# Side-chain replacements in an antibody Fv against a MoaD/ThiS family protein

Target, a MoaD/ThiS family protein from Methanomicrobiales: MPERNKRGNNVIKIRIRAFARFREIFGEETELSVPDGTTLAGALAEFAARSPEGRGALYEPGGALHRYVVLMKNGARIGHASAGADVLREGDELVVYPPVAGG

Starting Fv: VH: EVQLVESGGGLVQPGGSLRLSCAASGFTFSSYDMNWVRQAPGKGLEWVSYISSSSRHIYYADSVKGRFTISRDNAKNSLYLQMNSLRAEDTAVYYCARLKPFKRDGIQLAYFDYWGQGTLVTVSS VL: DIVMTQSPLSLPVTPGEPASISCRSSQSLLYIDGFNLLDWYLQKPGQSPQLLIYLASNRASGVPDRFSGSGSGTDFTLKISRVEAEDVGVYYCMQSYRGFTFGQGTRLEIK

Structure prediction before any mutation:
Amino acid sequence: MPERNKRGNNVIKIRIRAFARFREIFGEETELSVPDGTTLAGALAEFAARSPEGRGALYEPGGALHRYVVLMKNGARIGHASAGADVLREGDELVVYPPVAGG
Amino acid sequence: EVQLVESGGGLVQPGGSLRLSCAASGFTFSSYDMNWVRQAPGKGLEWVSYISSSSRHIYYADSVKGRFTISRDNAKNSLYLQMNSLRAEDTAVYYCARLKPFKRDGIQLAYFDYWGQGTLVTVSS
Amino acid sequence: DIVMTQSPLSLPVTPGEPASISCRSSQSLLYIDGFNLLDWYLQKPGQSPQLLIYLASNRASGVPDRFSGSGSGTDFTLKISRVEAEDVGVYYCMQSYRGFTFGQGTRLEIK
């Protein structure tokens, strides 16, 4: 039997709120349990994987976030380039929404 | 063994229509996103269209948008490309291509892992 | 849209010699956690394209280690340390950051 110890066996809980057509796809609010040390980008990947429709709604066919996806953490907008370095903490609240017409 | 076999190519006049098919075997077709990629004679590769495994997400290259329609029938393991209002610049070998997902550090990415042999479409008077 | 530019477009090579192919994108392909969404494909004469390199530097299964990829951001290079007769064909880079866009191709020929 292979011996495997998990690193970072603590989990944190975060919330993701979705608006506009993402709300219809993902629901209004989702709580996720993710390993301690998970980034915003990693949490979004887990969130999208909860449905096949979800992945296509957030990501390009090659795996990058659609340019138009807006990300917020605790009320502050987070750029896509920063999402890979943005380490989440217990109780963080994320928001995703698509661009809206008329601005 | 994964196989992708395109068919339906041929000679057609400008303004005409043609429907390409791609028969898939050796894998669970309904689990994979699919694409059409074309190559004009003596020229490079040009991506044409994408369809997600569930058909819910569809994209086209600007050069074909409004004229071509990608579709799939998961029960028949088949991918299609309906080509309308054909132009001389649409002359090419058309490949169907499978997009394989993979994970790296928890992030899902993708590349083209299998291509068919191609089917030739010639648009000429 | 992202434009992919390859050079050279034609590359005659003596067997046993190294070869180098350049690919430049109009926008950075550097994505989250340092991944460059840039792949290389080889189309051998009379064949369909096949994957050589993914994420700029990772060899696909079964690809000989004489092939290597490097680069980041907008500038990428495919190298063949010692060209063999079976390496003849057209090499394409492809970006997968926003849709899919191929470079024009580099035709490698034995001279």
């Amino acid at each position: 039997m292979p011996e495997r110890n998990k690193r970072g066996n603590n989990v944190i809980k975060i919330r993701i709120r979705a608006f506009a057509r993402f709300r219809e796809i993902f629901g209004e609010e989702t709580e996720l349990s993710v390993p301690d040390g998970t980034t915003l980008a990693g949490a979004l990947a887990e969130f999208a994987a909860r449905s096949p429709e979800g992945r296509g709604a957030l990501y390009e066919p090659g795996g990058a976030l659609h340019r138009y996806v807006v990300l917020m953490k605790n009320g502050a907008r987070i750029g896509h380039a920063s999402a890979g370095a943005d380490v989440l903490r217990e109780g963080d609240e994320l928001v995703v929404y698509p661009p809206v017409a008329g601005g | 063994e994964v196989q992708l076999v395109e068919s339906g190519g041929g000679l057609v006049q400008p303004g005409g229509s043609l429907r390409l098919s791609c028969a898939a075997s050796g894998f669970t077709f309904s689990s994979y996103d699919m694409n059409w990629v074309r190559q004009a004679p003596g020229k490079g590769l040009e991506w044409v269209s994408y369809i997600s495994s569930s058909s819910r997400h569809i994209y086209y290259a600007d050069s074909v948008k409004g004229r071509f329609t990608i579709s799939r029938d998961n029960a028949k393991n088949s991918l299609y490309l309906q080509m309308n209002s054909l132009r001389a610049e649409d002359t090419a070998v058309y490949y169907c291509a499978r997009l394989k997902p993979f994970k790296r550090d928890g992030i899902q990415l993708a590349y083209f892992d299998y291509w068919g042999q191609g089917t030739l479409v010639t648009v000429s008077s | 849209d992202i434009v992919m530019t390859q050079s050279p477009l034609s590359l005659p090579v003596t067997p046993g010699e190294p070869a180098s192919i350049s690919c430049r994108s109009s926008q950075s392909l550097l994505y989250i956690d340092g991944f460059n969404l840039l792949d290389w494909y080889l189309q051998k004469p009379g064949q369909s394209p096949q994957l050589l390199i993914y994420l700029a530097s990772n060899r696909a299964s079964g690809v000989p280690d004489r092939f290597s990829g490097s680069g980041s951001g907008t500038d990428f290079t495919l190298k063949i340390s010692r060209v063999e007769a079976e390496d003849v064909g057209v090499y394409y880079c492809m970006q997968s950051y926003r849709g899919f866009t191929f470079g024009q191709g580099t035709r490698l020929e034995i001279k």

The site centres on the target loop from Tyr59 to Arg67, with neighbouring helices contributing Ala41, Glu53 and Gly56. All structures are computed, and each change in binding reflects how a structure prediction model rates the interface, not a measurement. Numbering is sequential along each chain and follows no antibody scheme. Fv residues are labelled heavy or light, and each variant is compared with the parent, the best design so far.

## 1. Light Ser96 to Leu

Light Ser96, in CDR-L3, only grazes target Gly62. With Leu there, the variant is predicted to bind better and becomes the parent. Leu rests against Gly62, probably covering backbone that glycine leaves exposed. This appears to outweigh two lost contacts with Gly62: a backbone hydrogen bond from heavy Ala110 and packing from light Phe100.

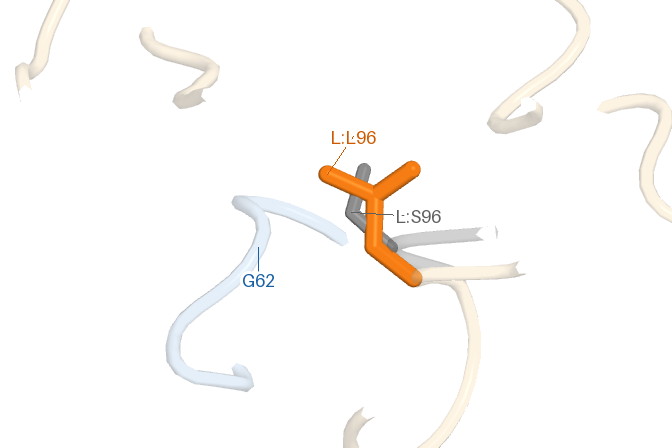
Light Ser96 to Leu beside target Gly62, with the old side chain gray, the new one orange and the target blue. These views use one predicted model apiece and draw its polar contacts as dashes; the text counts only contacts that most of the models share.

## 2. Heavy Leu99 to Phe, heavy Gly106 to Phe, light Leu96 to Asp

In CDR-H3, heavy Leu99 contacts target Pro61 and heavy Gly106 skims target Ala45, while light Leu96 covers target Gly62. Predicted affinity is far lower, and the model cannot place the Fv reliably. Crowding by the rings or burial of the charge could be responsible.

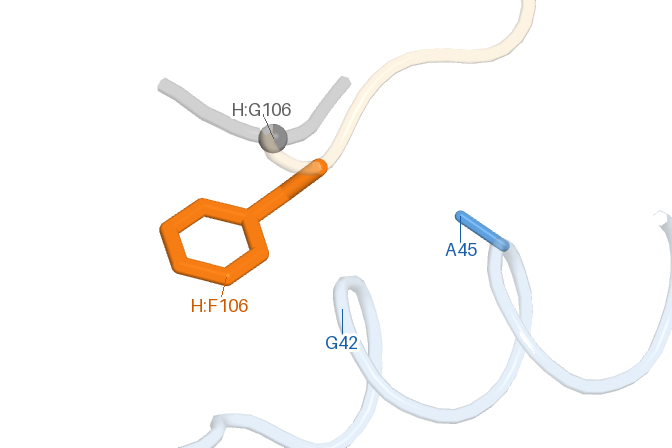
Heavy Gly106 to Phe near target Gly42 and Ala45.

## 3. Light Gly99 to Ser

Light Gly99, in CDR-L3, hydrogen-bonds to target Glu60 through its backbone. Predicted binding is essentially unchanged, so the parent stays. Ser keeps the same bond, which needs no side chain.

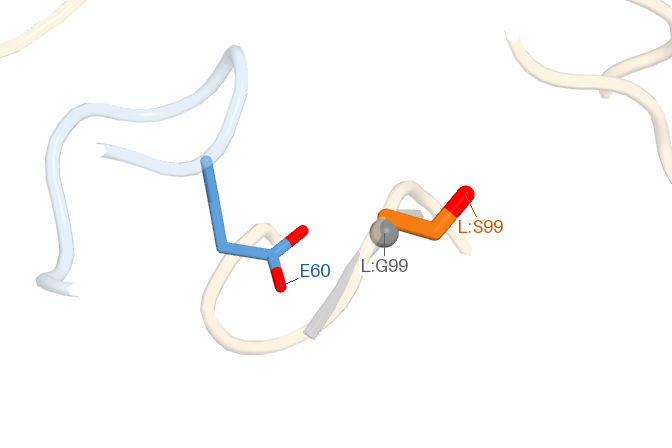
Light Gly99 to Ser beside target Glu60.

## 4. Heavy Ala110 to Val, light Ile32 to Glu, light Gly99 to Asp

Heavy Ala110 lightly touches target Pro61 and Gly62, light Ile32 in CDR-L1 meets target Ala41, and light Gly99 bonds to target Glu60. This variant is much less likely to bind, by the model, and yields no dependable complex. The new Asp may repel Glu60, Glu may suit the nonpolar Ala41 poorly, and Val may crowd the loop, but these effects cannot be separated.

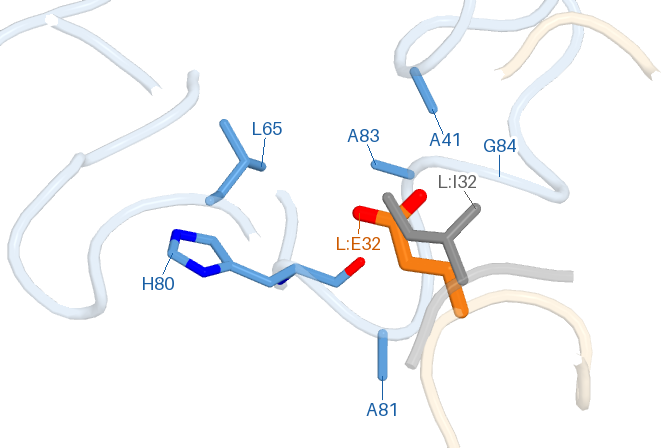
Light Ile32 to Glu among target Ala41, Leu65 and Gly84.

## 5. Heavy Gly106 to Asn

Heavy Gly106 makes only glancing contact with target Ala45. The replacement leaves predicted affinity about the same and is not kept. Asn is just as marginal a contact, suggesting that its amide finds no partner.

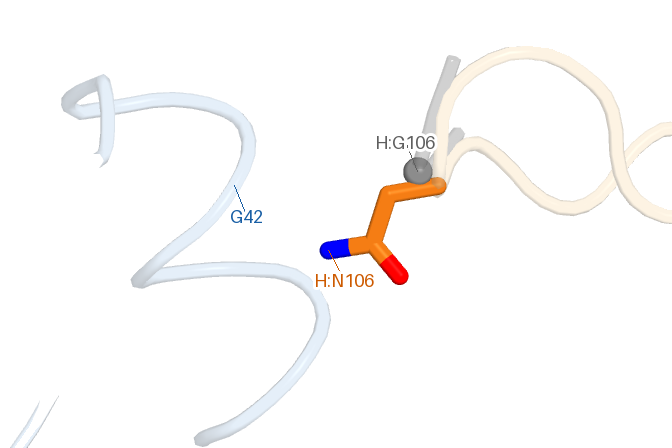
Heavy Gly106 to Asn near target Gly42.

## 6. Light Tyr31 to Arg, light Leu96 to Arg, light Arg98 to His

Light Tyr31 lies against target Ala64 and hydrogen-bonds to the target Leu65 backbone. Light Leu96 covers target Gly62, and light Arg98 abuts the like-charged target Arg67. Together, the replacements are predicted to diminish binding.

Light Arg31 and Arg96 bond to the backbones of target Gly63 and Gly62, respectively, and light His98 bonds to target Glu60. However, the bond to Leu65 disappears, and heavy Leu109 leaves Gly63. The new bonds may not repay the cost of stripping water from two arginines.

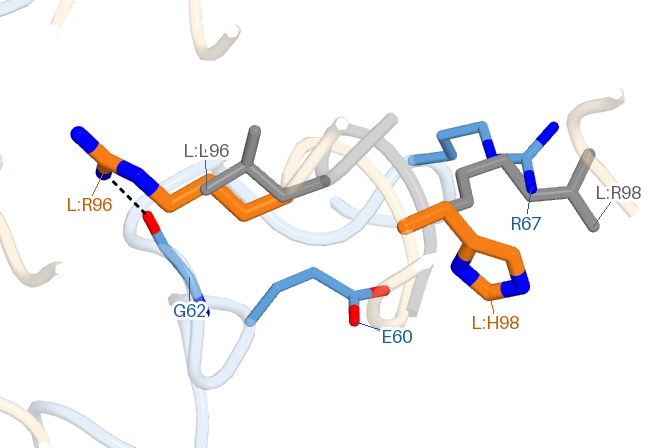
Light Arg98 to His and Leu96 to Arg with target Glu60, Gly62 and Arg67.

## 7. Heavy His57 to Tyr, light Gly99 to Leu

Heavy His57, in CDR-H2, touches target Gly56 and bonds to the target Glu53 backbone, while light Gly99 bonds to target Glu60. The pair is predicted to boost binding, and both are carried forward.

Heavy Tyr57 spreads across target Glu53, Gly56 and Ala57, bonding to the backbones of Glu53 and Ala57. Light Leu99 retains the Glu60 bond and reaches target Pro61. Added packing at either position could explain the gain.

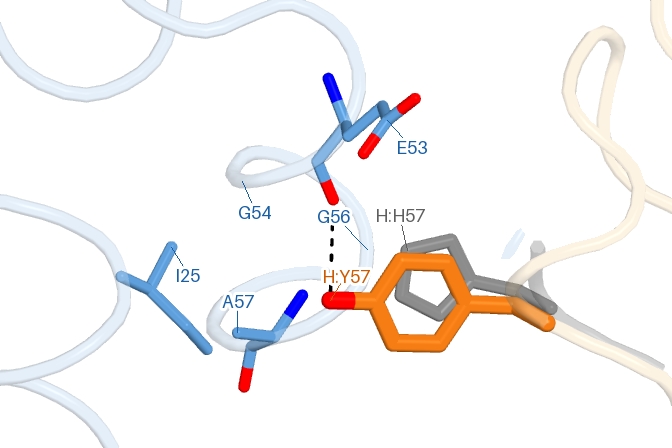
Heavy His57 to Tyr against target Glu53, Gly56 and Ala57.

## 8. Heavy Ser54 to Asn, heavy Tyr57 to Phe, light Ile32 to Leu

Heavy Ser54 touches target Glu53, heavy Tyr57 lies along the same helix, and light Ile32 meets target Ala41. Predicted affinity is higher, making this variant the parent.

Heavy Asn54 hydrogen-bonds to the target Pro52 backbone, and heavy Phe57 keeps the ring contacts without the hydrogen bonds. Light Leu32 spans target Ala41 and Gly84. Nearby, light Tyr31 gains packing with target Leu65, and light Asp33 with target Ala81. The new bond and a closer CDR-L1 fit are both plausible contributors.

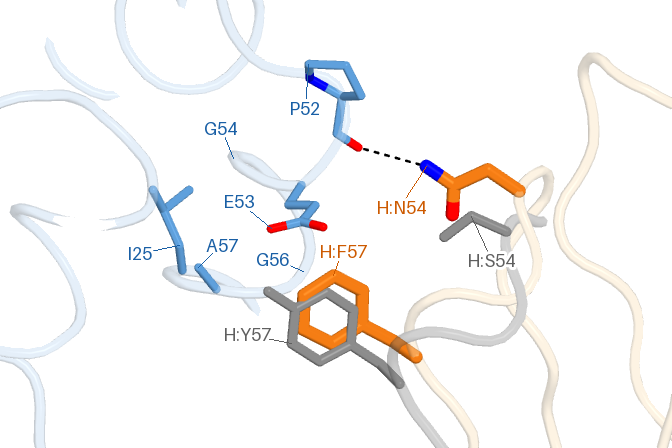
Heavy Tyr57 to Phe and Ser54 to Asn with target Pro52, Glu53, Gly56 and Ala57.

## 9. Heavy Phe57 to Tyr

Heavy Phe57 covers target Glu53, Gly56 and Ala57. Restoring the hydroxyl makes little difference to predicted binding, and Phe stays. Both hydrogen bonds return, while the packing just gained by light Tyr31 and Asp33 is lost. Either ring seems adequate, so the previous gain probably comes from heavy Asn54, light Leu32 or both.

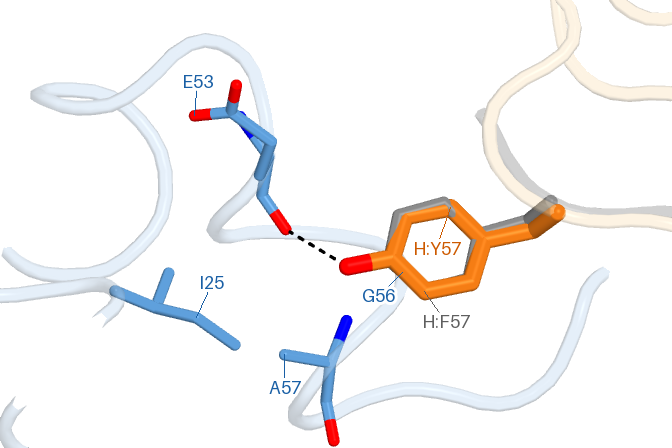
Heavy Phe57 to Tyr beside target Glu53, Gly56 and Ala57.

## 10. Light Leu32 to Asp

Light Leu32 sits against target Ala41 and Gly84. The Asp variant is predicted to bind worse. It bonds to the Gly84 backbone but gives up the packing, and neighbouring contacts with target Leu65 and Ala81 vanish. A carboxylate is probably a poor match for this largely nonpolar patch.

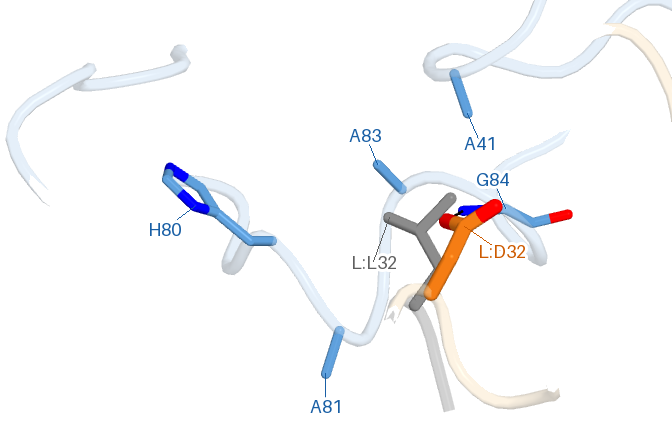
Light Leu32 to Asp near target Ala41, Ala81 and Gly84.

## 11. Heavy Tyr50 to Met, light Tyr31 to Val

Heavy Tyr50 presses on target Pro61. Light Tyr31 contacts target Ala64 and Leu65 and bonds to the latter's backbone. Replacing both gives much lower predicted affinity.

Met still reaches Pro61, but Val retains only Ala64, and heavy-chain contacts with target Pro52, Gly62 and Gly63 are lost. One or both tyrosines may help seat the whole interface.

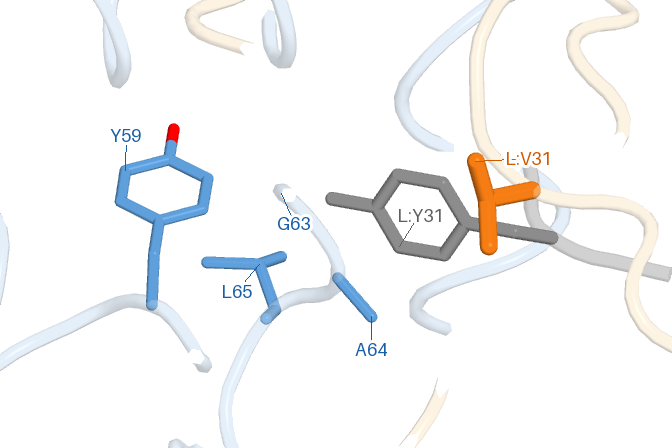
Light Tyr31 to Val beside target Ala64 and Leu65.

## 12. Heavy Tyr59 to Phe, light Leu32 to Met

Heavy Tyr59 flanks target Pro61, and light Leu32 contacts target Ala41 and Gly84. By the model, the variant is less likely to bind. Both new residues preserve those contacts, and Met picks up packing with target Leu65 as light Tyr31 loses it. The contacts do not clearly explain the decline.

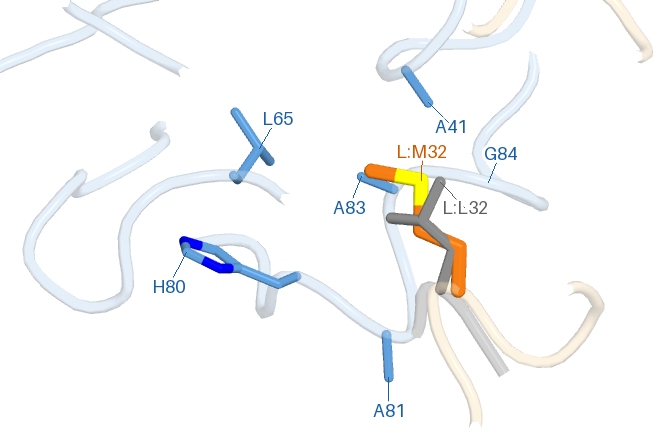
Light Leu32 to Met among target Ala41, Leu65 and Gly84.

## 13. Heavy Leu99 to Ser

Heavy Leu99 lies against the ring of target Pro61. The replacement is predicted to diminish binding. Ser makes no lasting target contact, presumably being too short and polar to cover the proline.

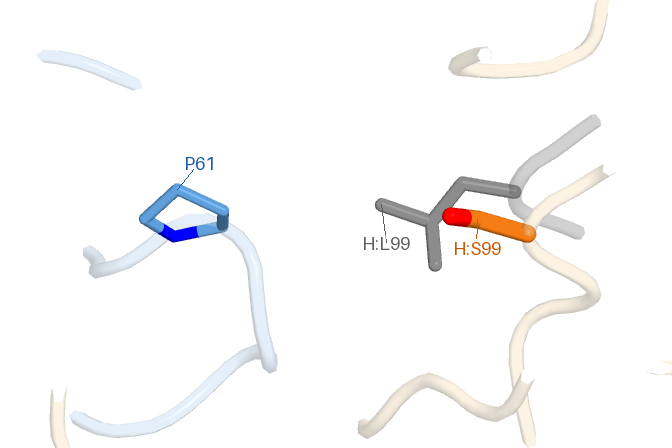
Heavy Leu99 to Ser beside target Pro61.

## 14. Light Leu37 to Ala

Light Leu37, in CDR-L1, contacts target Ala64. With this replacement alone, the Fv is predicted to bind far worse, and no reliable bound arrangement emerges. Shortening the side chain may leave a cavity beside Ala64 or remove support for CDR-L1.

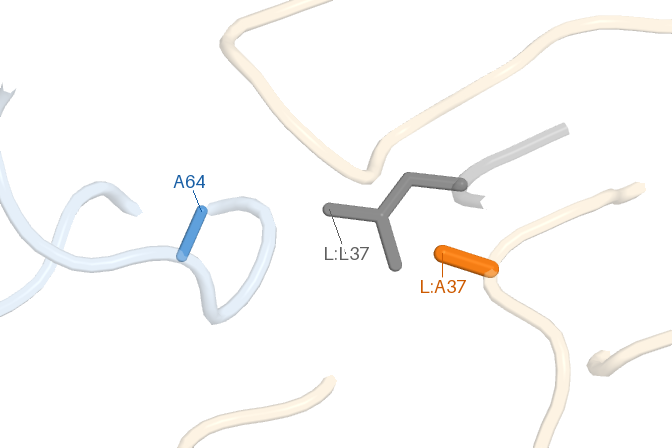
Light Leu37 to Ala beside target Ala64.

## 15. Light Leu32 to Tyr

Light Leu32 bridges target Ala41 and Gly84. Predicted affinity is lower with Tyr. The ring keeps both contacts and adds target Ala83, but light Asp33 leaves target Ala81, and heavy Ala110 loses its backbone bond to target Gly62, which the parent has regained. The extra bulk may shift the Fv.

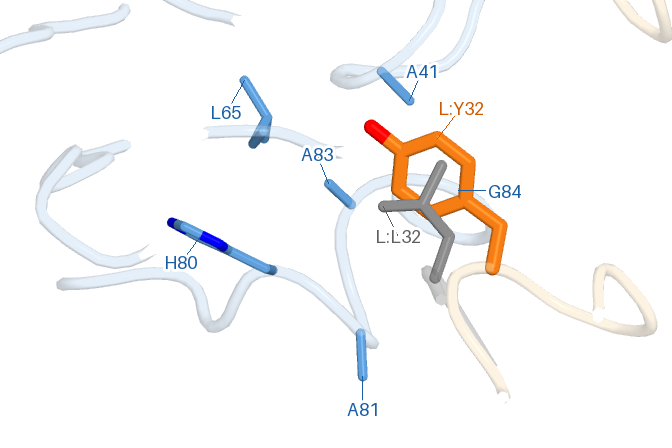
Light Leu32 to Tyr among target Ala41, Ala83 and Gly84.

## Final design and preferences of the site

Variant 8 is the best overall and is predicted to bind far better than the starting Fv. It carries heavy Ser54 to Asn and His57 to Phe, with light Ile32 to Leu, Ser96 to Leu and Gly99 to Leu.

Final Fv: VH: EVQLVESGGGLVQPGGSLRLSCAASGFTFSSYDMNWVRQAPGKGLEWVSYISSNSRFIYYADSVKGRFTISRDNAKNSLYLQMNSLRAEDTAVYYCARLKPFKRDGIQLAYFDYWGQGTLVTVSS VL: DIVMTQSPLSLPVTPGEPASISCRSSQSLLYLDGFNLLDWYLQKPGQSPQLLIYLASNRASGVPDRFSGSGSGTDFTLKISRVEAEDVGVYYCMQLYRLFTFGQGTRLEIK

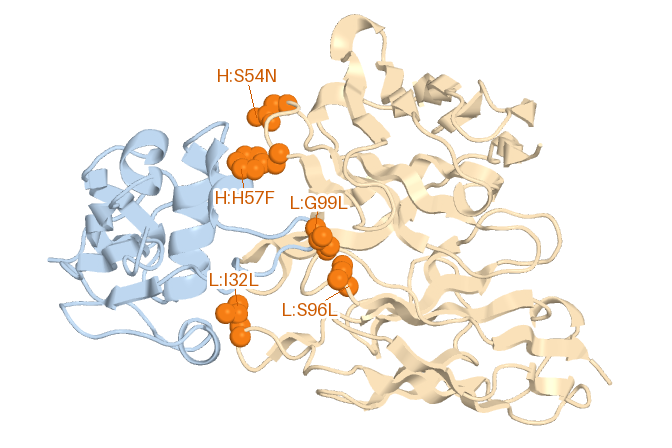
The final complex, with the target pale blue, the Fv pale orange and side chains that differ from the start as orange spheres.

The predictions favor nonpolar cover for the central target loop. Heavy Tyr50, Tyr59 and Leu99 join light Leu99 and Phe100 around target Pro61, light Leu96 covers target Gly62, and light Tyr31 and Leu37 hold target Ala64. Single replacements support leucine most directly at heavy 99 and light 37 and 96. Modelled polar contacts supplement this packing, including salt bridges from heavy Arg56 to target Glu53 and from light Arg98 to target Glu60.

On the flanks, the model favors Phe or Tyr at heavy 57 and Leu at light 32, where Asp and Tyr both fare worse. The evidence for a gain from the heavy 57 ring, heavy Asn54 and light Leu99 comes only from combined replacements. The predictions argue against shortening the central leucines, removing heavy Tyr50 and light Tyr31 together, or trading nonpolar packing for charge, even when the charged residue gains a hydrogen bond.